Biochemist: What are the two sequences?

Structural biologist: The target is a gene transfer agent family protein from Sphingomonadaceae: MNPLRGEVPLVLGEGDAAIRLTLKLGINALCAAEQMTGKKSRAILDDMEDPRDGPSLDTIRVLVWAGLREHHPEYHLIQVGELIEEFRVPIFNRAILDGLASSFGTAEDRKSPNPRKAKPRKKTGTG

The starting binder is a nanobody: QVQLVESGGGLVQAGGSLRLSCAASGFTVGRAPTYWYRQAPGKEREWVAAIRIFSGKTEYADSVKGRFTISRDNAKNTVYLQMNSLKPEDTAVYYCYVKDYEEYWGQGTQVTVSA

Co-folded model of the target and the binder:
Amino acid sequence: MNPLRGEVPLVLGEGDAAIRLTLKLGINALCAAEQMTGKKSRAILDDMEDPRDGPSLDTIRVLVWAGLREHHPEYHLIQVGELIEEFRVPIFNRAILDGLASSFGTAEDRKSPNPRKAKPRKKTGTG
Amino acid sequence: QVQLVESGGGLVQAGGSLRLSCAASGFTVGRAPTYWYRQAPGKEREWVAAIRIFSGKTEYADSVKGRFTISRDNAKNTVYLQMNSLKPEDTAVYYCYVKDYEEYWGQGTQVTVSA
């Protein structure tokens, strides 16, 4: 798993029996999600961040599926749905948000972290 | 574990301003959506404002739009609610809220706006 490449862990279960997956929600994942849903990426992300209702199950499942395509192409939409049923939605939501932030940053990541003025600070992605 | 601590509430005259703060620990603001809610006596808790992670876009309930501003400071791990042009109907307990693995609420801070 390489955070500089936008990769984040998705760990399901505990101990030696845990399923350990690598999620990557970059441009190719978002394009796959657009193709699968017929929606533009902005609409998918708006649903993921809906301040009142939260994401639909379809959005969660599609983004997990899309994010697994590079490292775990054997997981199709039905298999992802079964994982979500078994291991609970919040684990997948956290991984999705981390993956998006790792690949694209957040609005605050693109600002100077601390303009103390002694000297300019370089801005880098977080992850 | 996530903890949210609000501060900055108090008594203010109508037309005045207050800035609420929500200091977070166990959670990085800017990596999950963060919200302000309020609950007036005898009423249901209502959504007030939200700030999105990726665009930084802010959204507001119609009743506060143009008067309230949500923001965040990642260096201080804090979310703010700037409340201007306060009205008596803004009197409520204001709560910071995060939905991540679970729902996390702060303890609330009282805002009282006198006529």
């Amino acid at each position: 798993m390489n955070p500089l490449r936008g990769e984040v862990p998705l760990v399901l279960g505990e101990g030696d029996a845990a399923i350990r997956l690598t999620l990557k929600l970059g441009i190719n994942a978002l394009c796959a999600a657009e193709q699968m849903t017929g929606k533009k990426s902005r609409a998918i992300l708006d649903d993921m961040e809906d301040p009142r209702d939260g994401p639909s199950l379809d959005t969660i499942r599609v983004l997990v599926w899309a994010g697994l395509r590079e490292h775990h192409p054997e997981y199709h939409l039905i298999q992802v749905g079964e994982l979500i049923e078994e291991f609970r939605v919040p684990i997948f939501n956290r991984a999705i948000l981390d993956g998006l932030a790792s690949s694209f940053g957040t609005a605050e990541d693109r600002k100077s972290p601390n303009p103390r003025k002694a000297k300019p600070r370089k801005k880098t992605g977080t992850g | 574990q996530v903890q949210l601590v609000e501060s900055g509430g108090g008594l203010v005259q109508a037309g005045g301003s207050l800035r609420l703060s929500c200091a977070a620990s166990g959670f990085t603001v800017g990596r999950a959506p963060t919200y302000w809610y309020r609950q007036a006596p005898g009423k249901e808790r209502e959504w007030v404002a939200a700030i999105r992670i990726f665009s930084g876009k802010t959204e507001y309930a119609d009743s506060v739009k143009g008067r309230f501003t949500i923001s965040r400071d990642n260096a201080k791990n804090t979310v703010y609610l700037q409340m201007n042009s306060l009205k008596p109907e803004d009197t409520a307990v204001y709560y910071c809220y995060v939905k991540d693995y679970e729902e996390y609420w702060g303890q609330g801070t009282q805002v009282t706006v006198s006529a």

Numbering runs sequentially along each chain, without an antibody scheme. Every structure and binding outcome here is a computer prediction, not a measurement.

Biochemist: Where does the nanobody sit?

Structural biologist: On a mostly helical site. In CDR2, Arg52 meets the target's acidic Asp46 and Glu49, while Ile53 and Phe54 cover a hydrophobic patch of target Leu97, Leu100 and Ala101. The binder's Tyr35 and Ala50 rest on target Pro51, and its Arg31, Asp100 and Tyr101 gather around target Arg94. This design is our baseline until a candidate beats it.

Biochemist: What do the binder substitutions A32E and R52S do?

Structural biologist: They are predicted to impair binding severely, leaving no reliable pose. Ala32 only grazes target Arg94 and Leu97, and glutamate adds bulk and charge there. Serine is too short to reproduce Arg52's packing against target Asp46 and Glu49. Either change could be responsible.

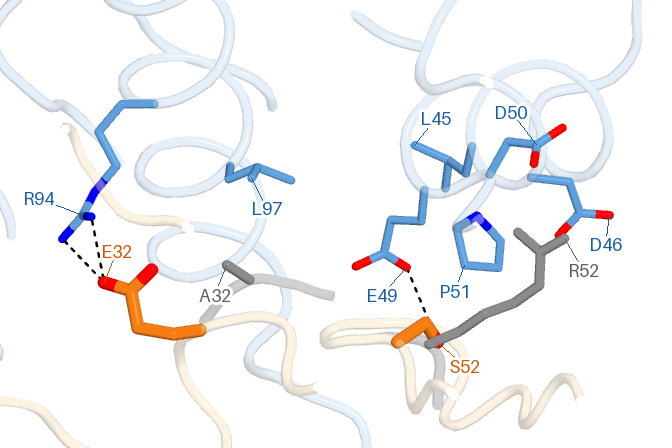
R52S and A32E near target Asp46, Glu49 and Arg94, with old side chains gray, new ones orange and target residues blue. Dashes in these pictures mark polar contacts in a single prediction; only those that persist from model to model count as bonds in the text.

Biochemist: And Y35F with Y101N?

Structural biologist: That is computed to be neutral, so the baseline stays. Phe35 still lies against target Pro51, suggesting the hydroxyl is dispensable. Asn101 gives up tyrosine's packing with target Pro90, Ile91 and Arg94, at little apparent cost.

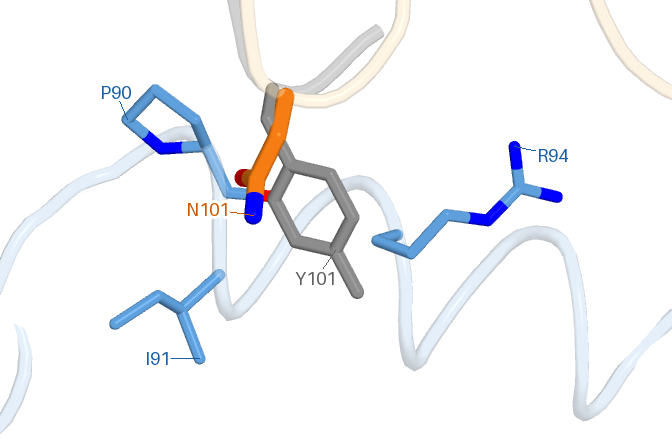
Y101N beside target Pro90, Ile91 and Arg94.

Biochemist: What about I53M and F54L?

Structural biologist: This candidate is predicted to improve binding and becomes the baseline. Met53 keeps target Leu97 and Thr106 and trades packing against Glu49 for Ala101. Leu54 touches less than phenylalanine does, but retains target Leu100 and reaches Leu45. Both keep their backbone hydrogen bonds with target Ala107. Flexible aliphatic chains may fit this patch better, though neither substitution can be credited alone.

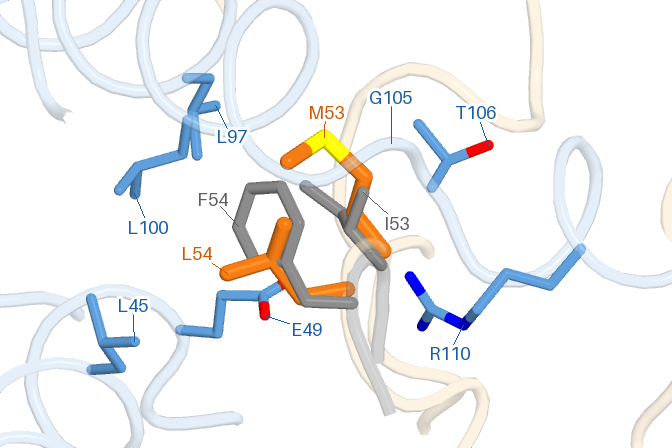
I53M and F54L among target Leu45, Leu97, Leu100 and Thr106.

Biochemist: How do Y35T and E102R fare?

Structural biologist: Predicted binding is about the same, and neither is kept. The smaller Thr35 only brushes target Pro51, where tyrosine packs against it. Position 102 has no lasting target contact with either charge.

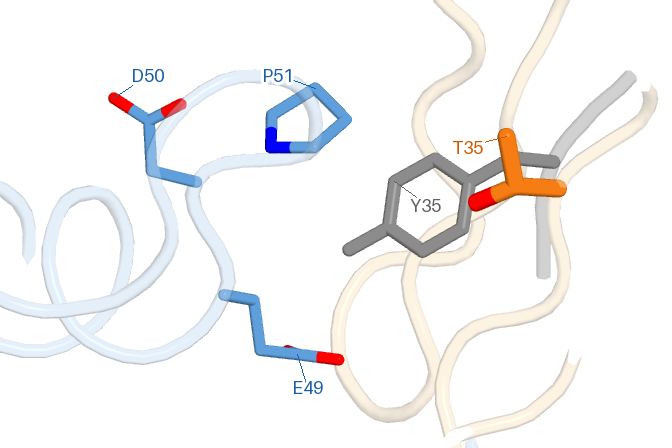
Y35T near target Glu49, Asp50 and Pro51.

Biochemist: And R52D with E59D?

Structural biologist: They are computed to be highly unfavorable, and the binder cannot be placed with confidence. Arg52 forms a salt bridge with target Asp46, whereas aspartate would probably be repelled by Asp46 and Glu49. Shortening Glu59 might also cost its contact with target Pro51.

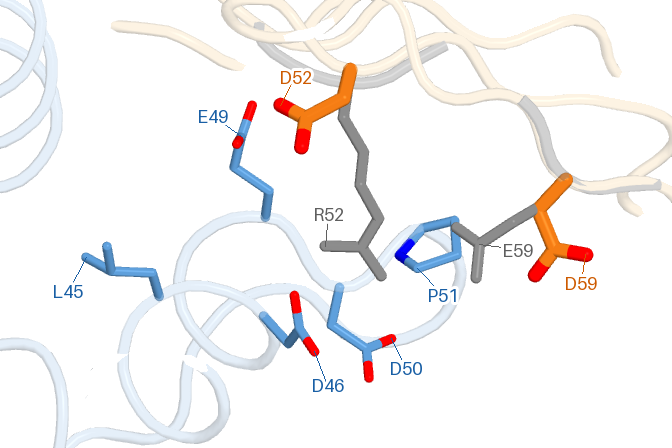
R52D and E59D laid onto the baseline pose, near target Asp46, Glu49 and Pro51.

Biochemist: What happens with A32Q and M53L?

Structural biologist: The pair is computed to make little difference, so the baseline holds. Gln32 turns a glancing contact with target Arg94 into a hydrogen bond. However, Leu53 loses methionine's packing with target Leu97 and Ala101, and binder Arg31 loses a salt bridge to target Asp98. Gains and losses may cancel.

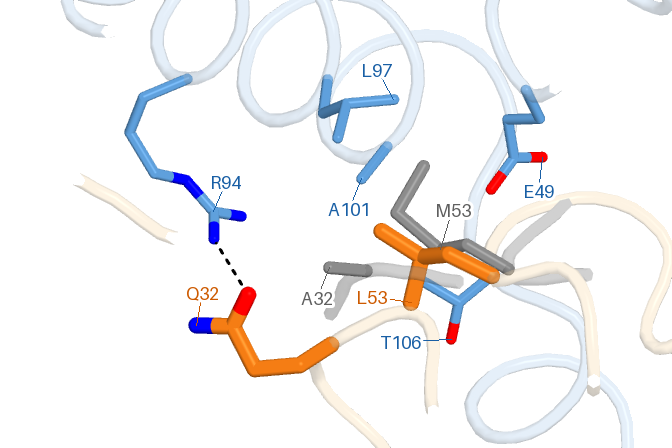
A32Q and M53L with target Arg94, Leu97, Ala101 and Thr106.

Biochemist: R31S and P33F, both in CDR1?

Structural biologist: These are predicted to impair binding greatly, with no dependable pose. In the baseline, Arg31 pairs with target Asp98, and Pro33 nestles against target Glu49 and Leu97. Serine removes the charge, while phenylalanine may be too bulky for proline's place. This candidate cannot separate the two effects.

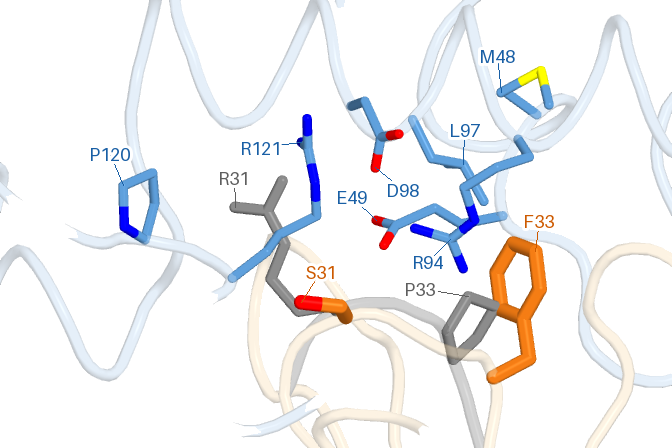
R31S and P33F near target Glu49, Arg94, Leu97 and Asp98.

Biochemist: What about L54I with S55H?

Structural biologist: That combination is computed to be very unfavorable, and no convincing complex emerges. Leu54 contacts target Leu45 and Leu100 while its backbone bonds to Glu49, Ala107 and Arg110. Isoleucine branches nearer the backbone and might disturb that arrangement. Alternatively, histidine may fit poorly where Ser55 skims target Ala107 and Arg110.

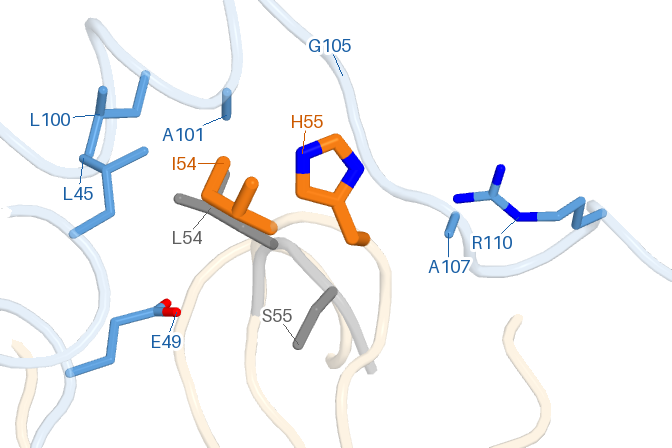
L54I and S55H beside target Leu45, Leu100, Ala107 and Arg110.

Biochemist: And R31S with M53L?

Structural biologist: No real change in binding is predicted, and neither is adopted. Ser31 loses the salt bridge to target Asp98 but keeps its backbone bond to Arg94, and no longer puts a positive charge beside that arginine. Leu53 holds target Leu97 and Thr106 but releases Ala101. Since R31S is tolerated here, P33F looks the likelier problem in the CDR1 pair.

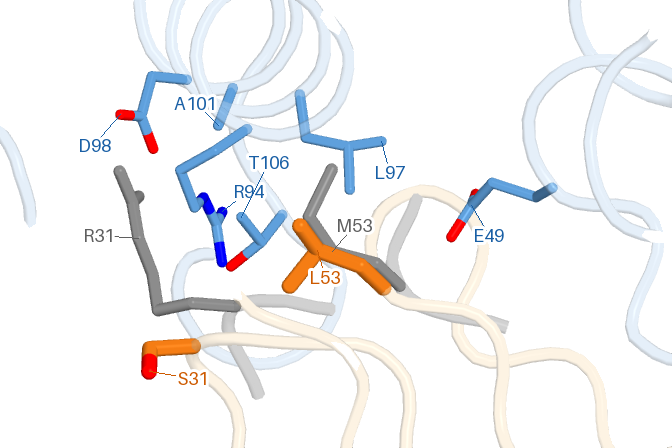
R31S and M53L with target Arg94, Leu97, Asp98 and Thr106.

Biochemist: How do Y35F and Y101N behave on this baseline?

Structural biologist: Again they are computed to be neutral and are left out. Phe35 preserves the contact with target Pro51, while Asn101 keeps target Arg94 and loses Ile91. An aromatic ring at 101 seems optional.

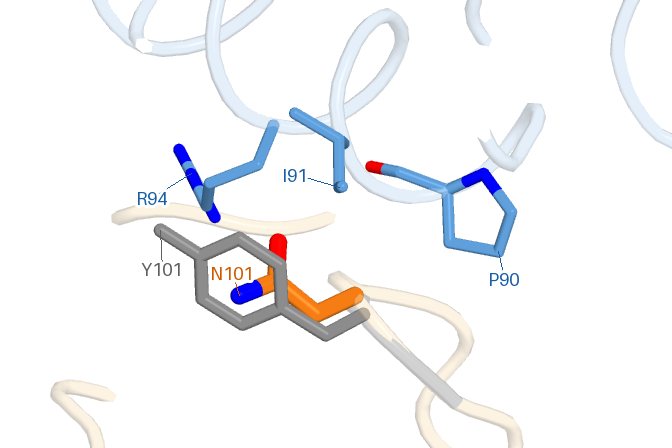
Y101N next to target Pro90, Ile91 and Arg94.

Biochemist: What do M53V and S55E do?

Structural biologist: They leave predicted binding roughly level, so the baseline stands, although the pose shifts. Val53 lies against target Leu100 and Ala101, leaving Leu97 and Thr106. Glu55 gains a backbone hydrogen bond with target Phe104, while positions 53 and 54 lose theirs with Ala107. New hydrogen bonds from binder Arg31 to target Asp98 and Ser102 may compensate.

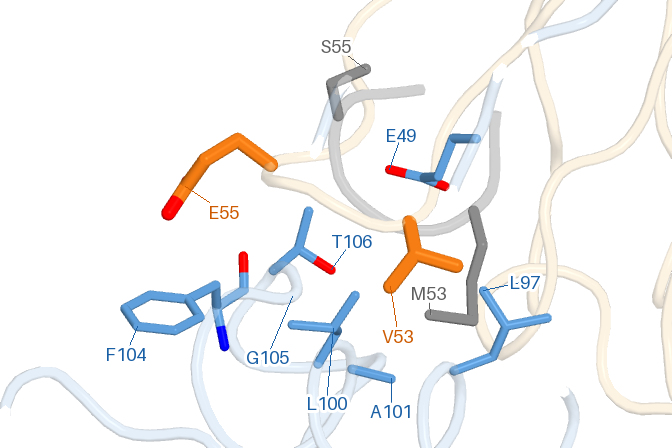
M53V and S55E among target Leu100, Ala101 and Phe104.

Biochemist: L54K together with Y101T?

Structural biologist: This candidate is predicted to impair binding sharply, and its placement is uncertain. Lysine would bring a charge to where Leu54 meets target Leu45 and Leu100. Threonine removes the ring lying against target Ile91 and Arg94, but asparagine is tolerated there, so lysine is the stronger suspect.

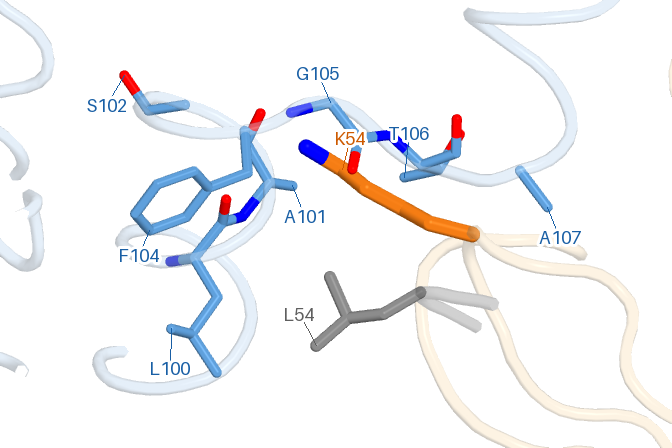
L54K laid onto the baseline pose, near target Leu100, Ala101 and Ala107.

Biochemist: And L54E with S55A?

Structural biologist: They are computed to be strongly unfavorable, with no trustworthy pose. Glutamate would replace leucine's hydrophobic contacts with a negative charge near target Glu49. Ser55 makes only faint contacts, so position 54 is the more plausible cause, though it is not isolated.

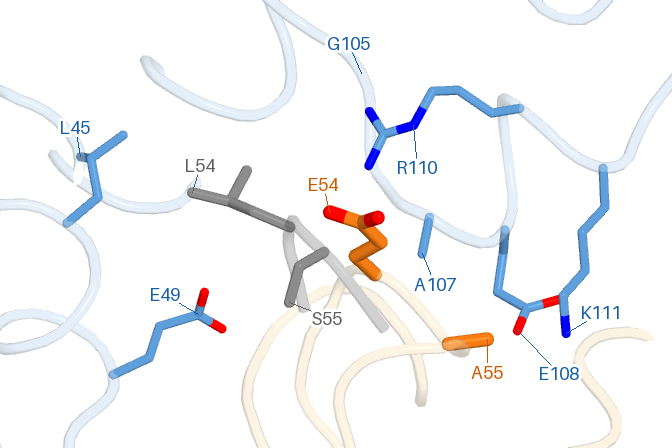
L54E and S55A laid onto the baseline pose, near target Leu45, Glu49 and Arg110.

Biochemist: What about P33N and R52L?

Structural biologist: They are predicted to improve binding greatly, giving a new baseline. Leu52 drops arginine's salt bridge to target Asp46 and its hydrogen bonds, but still leans on Glu49. Asn33 only grazes target Glu49, where proline packs against both Glu49 and Leu97. Those losses do not explain the gain. Nearby, however, binder Leu54 picks up target Leu97 and Ala101, and Ser55's backbone bonds to Glu49, so the pair may let CDR2 settle better.

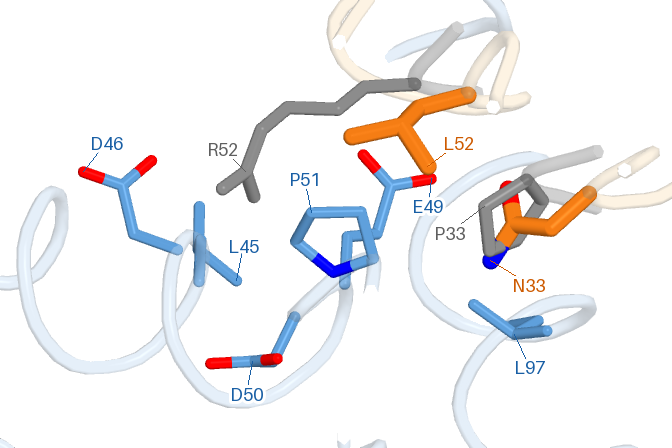
P33N and R52L beside target Asp46, Glu49, Pro51 and Leu97.

Biochemist: How do R31S and M53L behave on this baseline?

Structural biologist: Here they are computed to be highly unfavorable. Ser31 again forfeits the salt bridge to target Asp98, but now Leu53 loses target Leu97, packing only against Thr106. Binder Arg72 also loses its salt bridge to target Glu108. These added losses may explain why a previously neutral pair becomes costly.

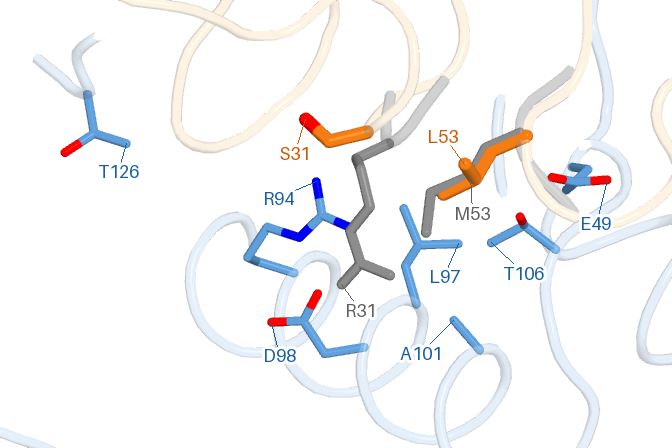
R31S and M53L near target Arg94, Leu97, Asp98 and Thr106.

Biochemist: And K99Q with D100Y?

Structural biologist: This pair is computed to be favorable and is carried forward. Lys99 has no stable target contact, whereas Gln99 rests on target Pro90 and hydrogen-bonds to Asn93. Tyr100 gives up aspartate's salt bridge to target Arg94 but still packs against it. Binder Trp47 also gains a hydrogen bond to the backbone of target Pro51. Either substitution, or both, could supply the benefit.

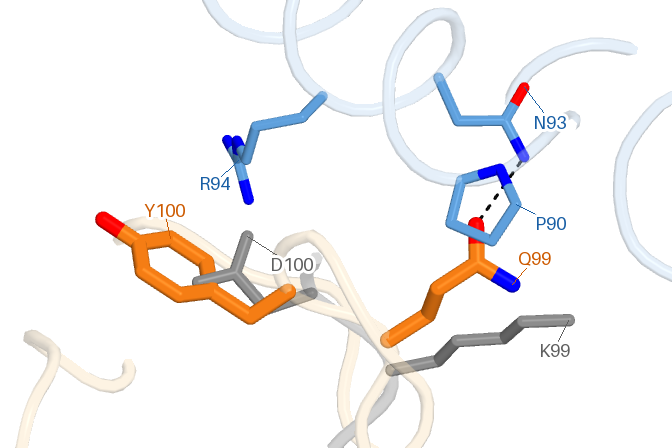
K99Q and D100Y with target Pro90, Asn93 and Arg94.

Biochemist: Which design is best overall?

Structural biologist: The one carrying P33N, R52L, I53M, F54L, K99Q and D100Y, which has a confidently modelled interface and is predicted to bind far better than the start: QVQLVESGGGLVQAGGSLRLSCAASGFTVGRANTYWYRQAPGKEREWVAAILMLSGKTEYADSVKGRFTISRDNAKNTVYLQMNSLKPEDTAVYYCYVQYYEEYWGQGTQVTVSA

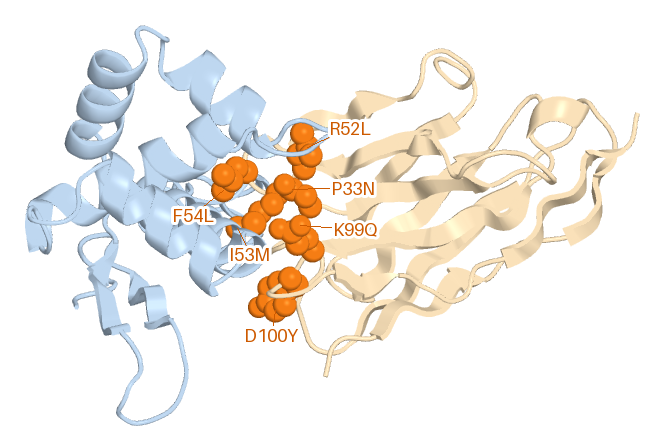
The whole final complex, with the target pale blue, the binder pale orange and side chains that differ from the start as orange spheres.

Biochemist: So what does this target want from a binder?

Structural biologist: The predictions favor an aliphatic CDR2 core: Leu52 against target Glu49 and Pro51, Met53 on Leu97 and Thr106, and Leu54 on Leu97, Leu100 and Ala101. The backbone at 53 and 54 adds hydrogen bonds to target Glu49 and Ala107.

Around that core, they favor a small polar residue at 33 alongside Leu52, with Arg31 and Arg72 pairing with target Asp98 and Glu108. In CDR3, they favor a neutral amide at 99 reaching target Asn93, together with an aromatic ring at 100 against Arg94. Binder positions 35, 101 and 102 appear more forgiving.

They argue against charge at 54, an acid at 52 and a bulky ring at 33, and possibly isoleucine at 54, though each of these is inferred from paired substitutions. They also caution against assuming that a change tolerated on one baseline stays harmless on another.